Target, a DUF4240 domain-containing protein from an unclassified Kitasatospora (possibly a single domain of it): MTDVLAELPLERILDYDERFHAVHESVYRWDVWAASYLIGGWFSDDGFIDFRAGLISLGREWFERVAAAPDSLADHPLVDSSGSVDDLEEALLQEDANYAALGAYARVTGVKDSYYDAQEARAASRPKREDIEPDMGEKWDFEDDGEMRRRLPRLAALCLEKDDDDEEGDED

Starting binder, a nanobody of 115 residues: EVQLVESGGGLVQTGDSLRLSCAASGSLVRYYALAWFRQAPGKQRELVARVSDDGITEYADFAKVRFTISRDTAKQTVYLQMSSLRPEDTAVYYCAVLRIRSSYWGQGTQVTVSS

Structure prediction before any mutation:
Amino acid sequence: MTDVLAELPLERILDYDERFHAVHESVYRWDVWAASYLIGGWFSDDGFIDFRAGLISLGREWFERVAAAPDSLADHPLVDSSGSVDDLEEALLQEDANYAALGAYARVTGVKDSYYDAQEARAASRPKREDIEPDMGEKWDFEDDGEMRRRLPRLAALCLEKDDDDEEGDED
Amino acid sequence: EVQLVESGGGLVQTGDSLRLSCAASGSLVRYYALAWFRQAPGKQRELVARVSDDGITEYADFAKVRFTISRDTAKQTVYLQMSSLRPEDTAVYYCAVLRIRSSYWGQGTQVTVSS
């Protein structure tokens, strides 16, 4: 992405950056975080930042499906025929995607900090109405497997242990 | 793929200290919680301590006072500093990456505490 952006005028790089951040914020939600927990385990805020960049990197069609229903990640082609999500996890943790516009802007200008000054100047030209907390939706205990199976049944079926103890169970 | 290599085990005496190290490698390791578990002969494997990628720690009750887990994020190396060792601490100590769907385990390092 950085190479593609570096071919554009500086204003187009910043236009991309604004759309990226808006889209990235639109999936800052507890249900999306729960999906990341099932696929990869305990994520910090930094891990979740990279996971959301990974969702954007899946492309618009998949991003929109997942944004509407995070459980739909269970249908992604990177889930293999055995139900393994290992390849999907690898594709979703994309730290570098968060910095594509920064890298491109610095490459075009030749000045490392030029991106931050430009971003700050753009932000200053807008009406200030900050301090609104994002609506993250309902939080639940991600260690509660019953809640995870209820809320994200398809991902939970792939990621949580299926063995009940009733293999043989049996004897009435 | 994740590899975990433990080191630092050995034979020590009651009251001694020992530091275990685990070198973790893999493209996603920096996102995972890392943990120490132990298994004494004839017993189930039990958590000793864990540390998240952002440094939040959790300890089993028996370890809270005498053991300290720490993590070097640049090297992705996790340490277990054990002090005031007792014979009941004798076990194989395992490094682990904790995931919901499956965990990764090292081969283990033996700690033997003689009376």

The site on the target was rich in acidic residues, including Asp46, Asp50, Asp86, Glu89, Glu90, Glu95 and Glu143. Among them lay hydrophobic side chains, such as helical Tyr37, Leu38 and Leu160 and loop residues Trp42, Phe43 and Leu93. The nanobody reached this surface with all three binding loops, CDR1, CDR2 and CDR3. Its residues are numbered sequentially, not by an antibody scheme.

All structures and changes in binding described here were computed, not measured. Each trial was built on, and compared with, the best design up to that point, called the parent sequence.

## Trial 1: Ser52Thr and Leu98Trp

Neither Ser52 in the binder's CDR2 nor Leu98 in its CDR3 had a steady contact with the target. For predicted binding, Ser52Thr with Leu98Trp was beneficial, and the variant became the parent sequence.

Thr52 packed against target Trp42, and Trp98 against target Tyr37 and Glu143, although binder Arg30 lost its salt bridge to target Asp50. The larger side chains probably reached surface that had gone unused, but this trial alone could not divide the credit.

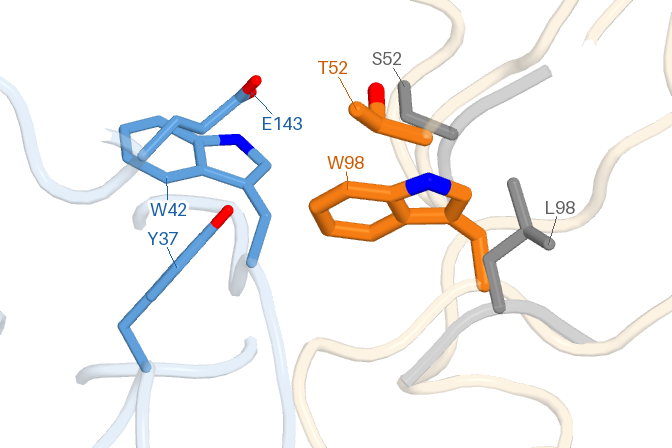
Leu98Trp and Ser52Thr beside target Tyr37, Trp42 and Glu143, with old side chains in gray, new ones in orange and target residues in blue. Dashes in these pictures mark polar contacts in a single prediction; only those that persist from model to model count as bonds in the text.

## Trial 2: Ser27Arg and Ile100Val

Ser27 in CDR1 only grazed target Glu90, while Ile100 in CDR3 rested on target Tyr37, Leu38 and Leu160. With Ser27Arg and Ile100Val, the variant was predicted to outperform the parent sequence, and both mutations were carried forward.

Arg27 formed a salt bridge with Glu90 and hydrogen bonds to the target backbone at Glu90 and Leu93. Val100 kept the same partners as isoleucine, and binder Arg30 regained target Asp50. A long, positive side chain beside an acidic one is the likelier explanation, though neither mutation was tested alone.

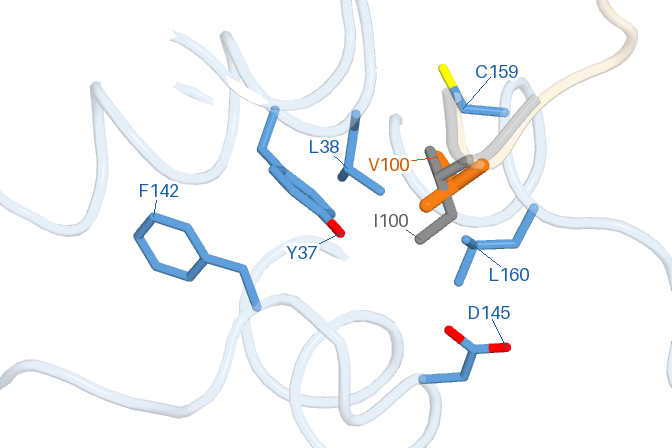
Ile100Val among target Tyr37, Leu38, Cys159 and Leu160.

## Trial 3: Arg50Tyr and Asp53Tyr

In CDR2, binder Arg50 formed a salt bridge with target Glu143, and Asp53 hydrogen-bonded to target Ser44. When Arg50Tyr with Asp53Tyr was set against the parent sequence, the predicted advantage went to the parent by a wide margin.

Tyr50 found no lasting partner, and Tyr53 lay against Ser44 and Asp46 without the hydrogen bond. Ring packing apparently could not replace the polar pairings, even though binder Glu58 was no longer close to the like charge of Glu143.

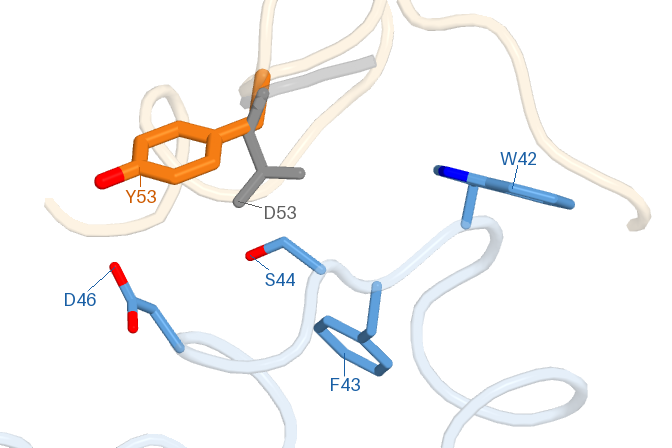
Asp53Tyr near target Trp42, Phe43, Ser44 and Asp46.

## Trial 4: Leu28His and Tyr32Trp

In CDR1, Leu28 packed on target Glu89 and Leu93, and Tyr32 both leaned on and hydrogen-bonded to Glu89. Leu28His with Tyr32Trp was detrimental to modelled binding.

His28 kept leucine's partners and added a hydrogen bond to Glu90. Trp32 left Glu89 and bonded to the backbone of target Gly40. Some packing appeared nearby, but binder Arg27 lost its hydrogen bonds to the target backbone. The new contacts were probably worth less than those they displaced.

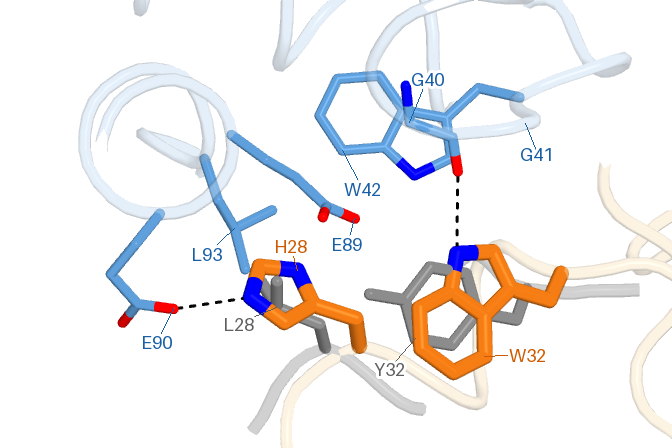
Leu28His and Tyr32Trp near target Gly40, Glu89, Glu90 and Leu93.

## Trial 5: Arg27Lys and Thr52Ala

Binder Arg27 held target Glu90 by a salt bridge and bonded to the backbone there and at Leu93, while Thr52 touched target Trp42. Carrying Arg27Lys and Thr52Ala, the variant roughly matched the parent sequence in predicted binding and was not kept.

Lys27 preserved the salt bridge without the backbone bonds. Ala52 still touched Trp42, now joined by binder Ala33 and Arg50, and binder Leu28 reached Glu90. Positive charge may have been the main need at position 27, or small gains and losses may have cancelled.

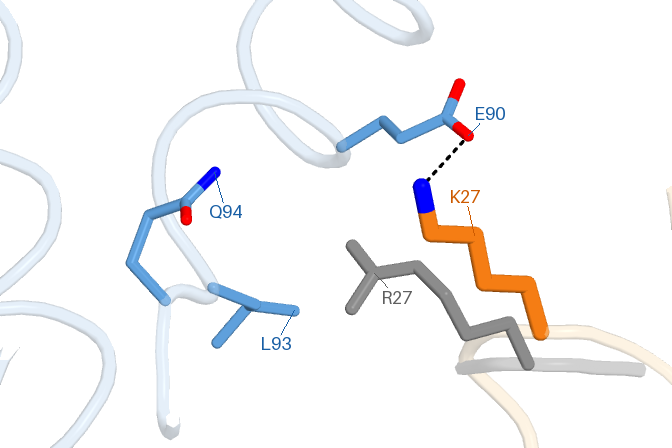
Arg27Lys beside target Glu90, Leu93 and Gln94.

## Trial 6: Trp98Leu

Trp98 in CDR3 lay against target Tyr37, and Trp98Leu restored the starting residue. In the computed comparison, the parent sequence had the advantage.

Leu98 again made no steady contact, and binder Val100 lost its packing on target Leu38. This single mutation showed that tryptophan contributed in its own right, probably because its broad ring spanned a gap to Tyr37 that leucine could not.

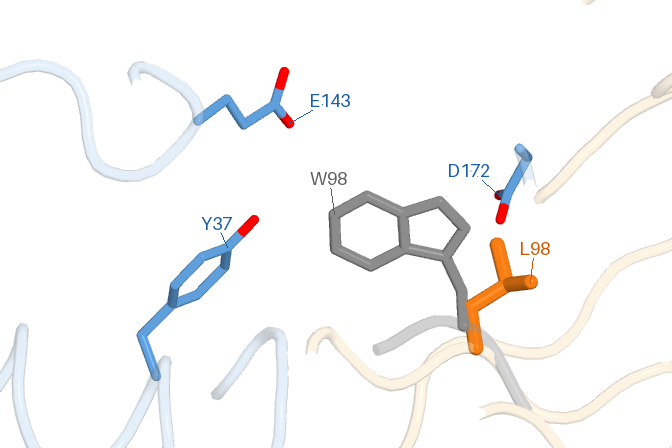
Trp98Leu near target Tyr37 and Glu143.

## Trial 7: Leu28Ile and Tyr31Ser

Binder Leu28 touched target Glu89 and Leu93. Tyr31, also in CDR1, packed against target Phe43, Gly47, Asp50 and Leu93 and hydrogen-bonded to Asp50. As far as predicted binding went, Leu28Ile with Tyr31Ser was detrimental.

Ile28 touched only Leu93, and Ser31 kept the hydrogen bond but none of the packing. The binder shifted, gaining some CDR1 contacts while its Asp53 and Asp54 let go of target Ser44. A hydroxyl without the ring seemed insufficient, although Ile28 may have shared the blame.

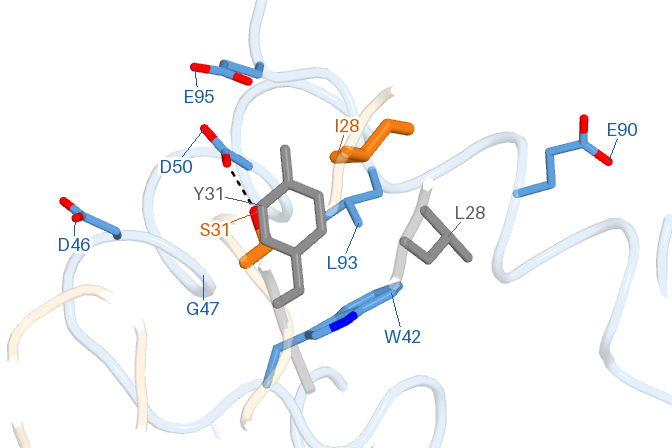
Tyr31Ser and Leu28Ile near target Gly47, Asp50, Glu90 and Leu93.

## Trial 8: Leu28Gly and Trp98Leu

Binder Leu28 covered target Glu89 and Leu93, and Trp98 met target Tyr37. With Leu28Gly and Trp98Leu, the variant was predicted to fall far short of the parent sequence.

Gly28 scarcely reached Leu93, Leu98 had no stable partner, and the binder moved on the target. Trp98Leu alone had cost less, so removing the side chain at position 28 evidently added to the loss, perhaps by sacrificing packing and loosening CDR1.

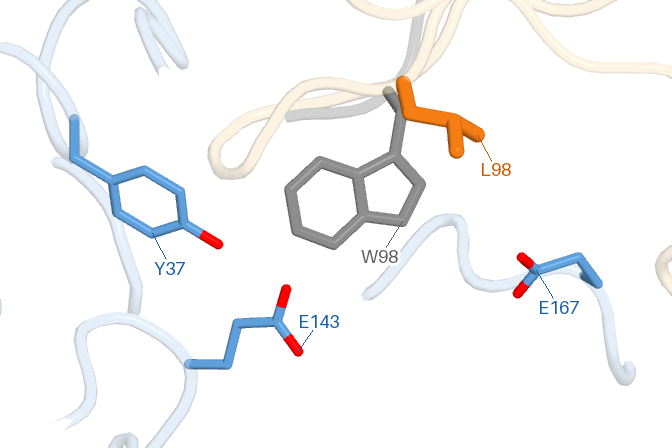
Trp98Leu with target Tyr37, Glu143 and Glu167.

## Trial 9: Tyr31Phe and Ala33Ser

Binder Tyr31 sat among target Phe43, Gly47 and Leu93 and hydrogen-bonded to target Asp50, while Ala33 in CDR1 just brushed target Trp42. Between the parent sequence and Tyr31Phe with Ala33Ser, the prediction strongly favored the parent.

The variant could not be placed reliably on the target, so its contacts were unknown. Phenylalanine lacks the hydroxyl that probably bonded to Asp50, but a polar serine beside Trp42 could also have mattered.

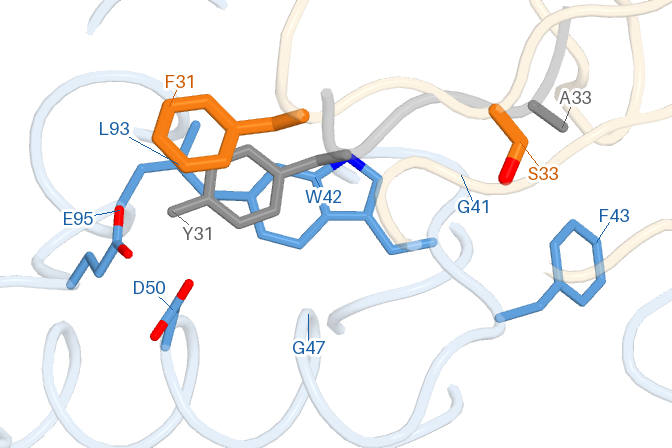
Tyr31Phe and Ala33Ser near target Trp42, Phe43, Asp50 and Leu93.

## Trial 10: Arg99Tyr

Arg99 in CDR3 formed a salt bridge with target Glu89. Arg99Tyr was severely detrimental to predicted binding.

No dependable binding arrangement emerged. Because only this residue changed, arginine appeared to be an anchor, probably supplying a positive charge that tyrosine could not offer to this acidic patch.

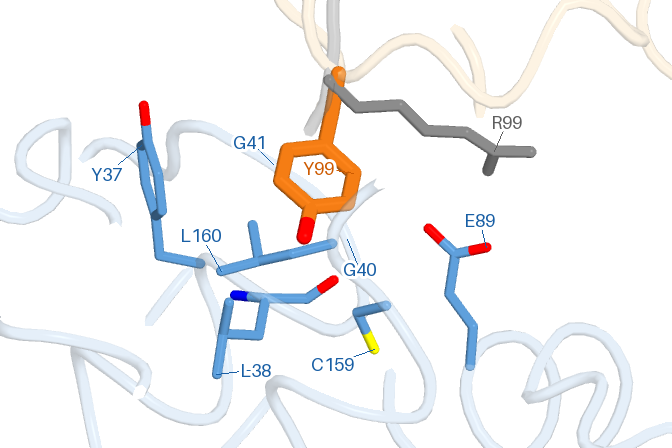
Arg99Tyr near target Tyr37, Leu38 and Glu89, with the variant laid onto the earlier design's pose.

## Trial 11: Arg101Trp

Arg101 in CDR3 formed salt bridges with target Asp86 and Glu89, hydrogen-bonded to the backbone of Ile39, and packed on Ile39, Val85 and Cys159. The Arg101Trp variant greatly underperformed the parent sequence in the prediction.

The binder settled in a different pose, with Trp101 against target His21, His24 and Tyr115. A rigid, neutral ring presumably could not stand in for a side chain that combined reach, charge and hydrogen bonding.

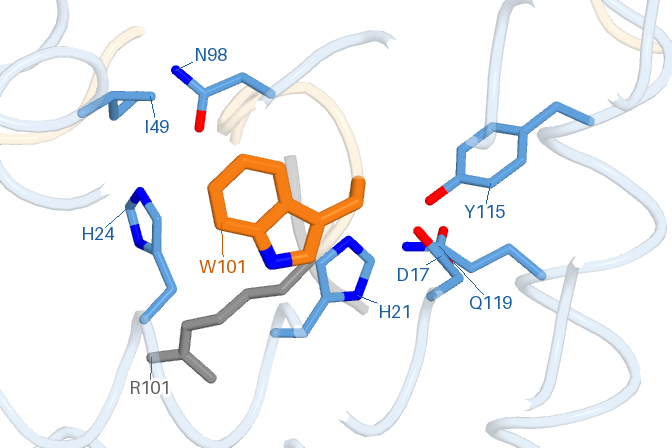
Arg101Trp near target His21, His24 and Tyr115, with the old binder laid onto the new pose.

## Trial 12: Asp53Ser and Arg101Ser

Binder Asp53 hydrogen-bonded to target Ser44, and Arg101 linked target Asp86, Glu89 and the Ile39 backbone. Against Asp53Ser with Arg101Ser, the parent sequence held the predicted advantage.

Ser53 hardly met Ser44, Ser101 retained only target Cys159, and binder Val100 lost target Leu160. Both serines seemed too short to keep the polar contacts. The loss was milder than with Trp101, perhaps because a small residue left a gap without obstructing the site.

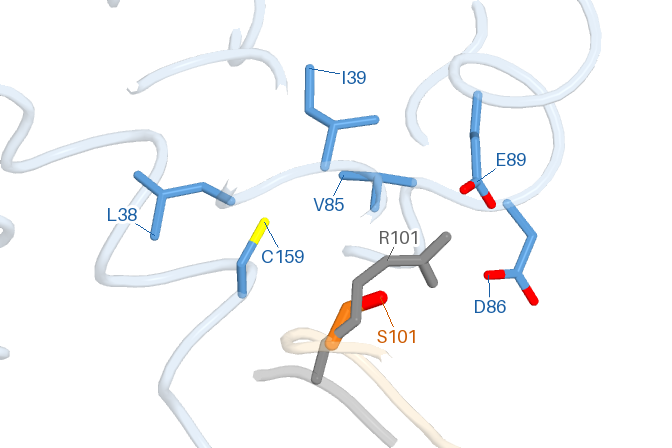
Arg101Ser near target Ile39, Asp86, Glu89 and Cys159.

## Trial 13: Tyr31His and Asp53Met

Binder Tyr31 packed around target Phe43 and Leu93 and bonded to target Asp50, while Asp53 bonded to target Ser44. Tyr31His with Asp53Met was expected to be detrimental to binding.

His31 touched Leu93 and bonded to target Glu95 instead of Asp50, and Met53 left Ser44 for Asp46. The binder slid, picking up Phe43 through CDR2 but losing the backbone bonds made by its Arg27. The original hydrogen bonds may have helped hold the loops in register.

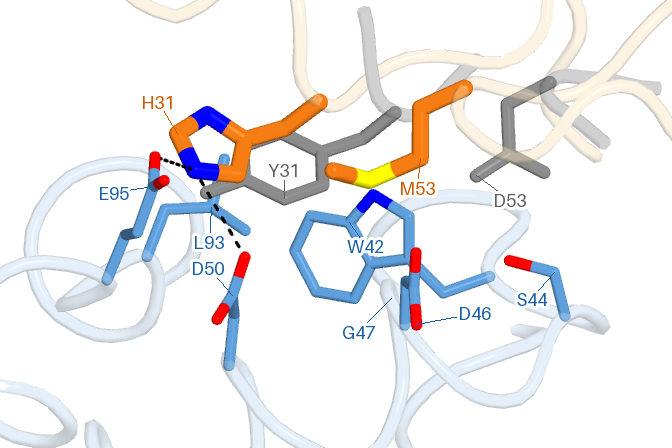
Tyr31His and Asp53Met near target Ser44, Asp46, Asp50, Leu93 and Glu95.

## Trial 14: Thr52Asn

Thr52 in CDR2 packed against target Trp42. With Thr52Asn, the variant surpassed the parent sequence in computed binding and took its place.

Asn52 also lay on Trp42, as did binder Ala33 and Arg50. Binder Leu28 traded target Leu93 for Glu90, and Tyr31 lost target Gly47. The flat amide may have suited the tryptophan ring, but the same added contacts had accompanied Ala52 without a net gain, so the contacts did not fully explain the result.

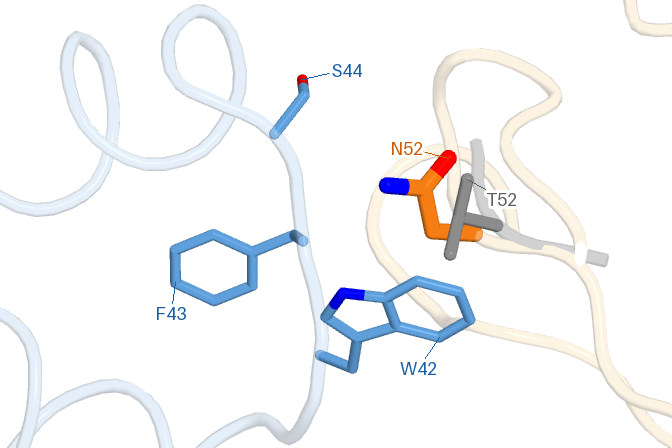
Thr52Asn beside target Trp42, Phe43 and Ser44.

## Trial 15: Asp54Leu and Ser102Lys

Asp54 in CDR2 touched target Ser44 and sat near the like charge of target Asp46, while Ser102 in CDR3 had no steady contact. Asp54Leu with Ser102Lys lost the predicted comparison to the parent sequence.

Leu54 still touched Ser44, and Lys102 found no partner. Some CDR1 packing was gained, but binder Arg99 lost a salt bridge it had been making to target Asp86. That may have outweighed any relief of repulsion, though the contacts did not show which mutation caused it.

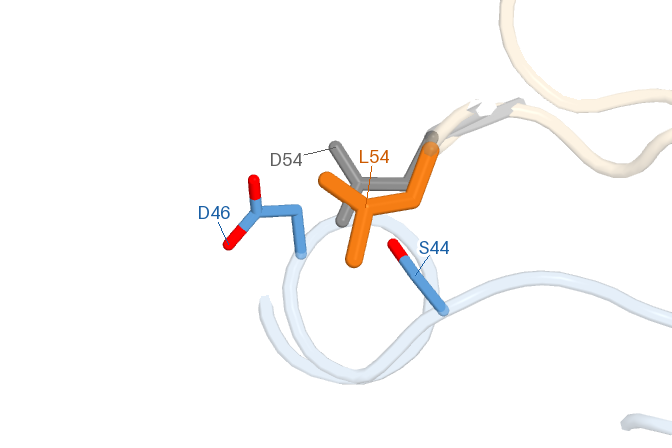
Asp54Leu beside target Ser44 and Asp46.

The best design overall came from trial 14: EVQLVESGGGLVQTGDSLRLSCAASGRLVRYYALAWFRQAPGKQRELVARVNDDGITEYADFAKVRFTISRDTAKQTVYLQMSSLRPEDTAVYYCAVWRVRSSYWGQGTQVTVSS

It differed from the start by Ser27Arg, Ser52Asn, Leu98Trp and Ile100Val. Its predicted binding was far better, and its interface was modelled with confidence.

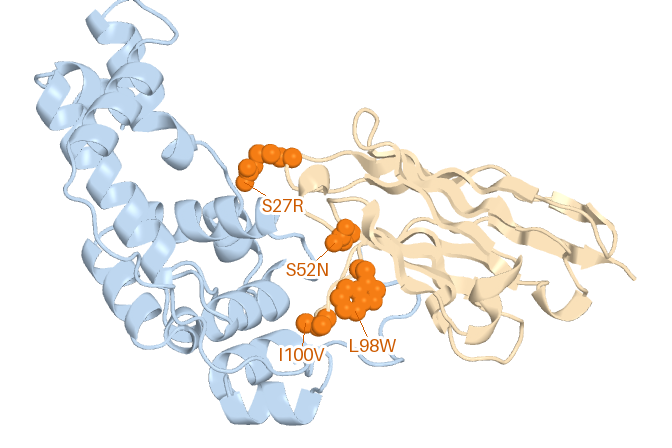
The whole final complex, with the target in pale blue, the binder in pale orange and side chains that differ from the start as orange spheres.

The predictions favored positive charge placed directly against the target's acidic residues. The clearest cases were binder Arg99 and Arg101, facing Asp86 and Glu89. Arginine or possibly lysine suited position 27 beside Glu90, while binder Arg30 paired with target Asp50 and Glu95, and binder Arg50 with Glu143.

Between the charges, the models favored close packing: binder Trp98 on target Tyr37 and Trp42, Asn52 on Trp42, Leu28 along Glu89 and Glu90, and valine or a similar aliphatic residue at position 100 against Tyr37, Leu38 and Leu160. They also favored keeping the hydrogen bonds from binder Tyr31, Tyr32 and Asp53 to target Asp50, Glu89 and Ser44, respectively, although these residues were only changed alongside others.

The predictions argued most strongly against replacing the interface arginines at positions 99 and 101 with aromatic rings. They also disfavored shrinking the side chains at positions 28, 31 and 98, and gave no support to adding charge where it had no partner.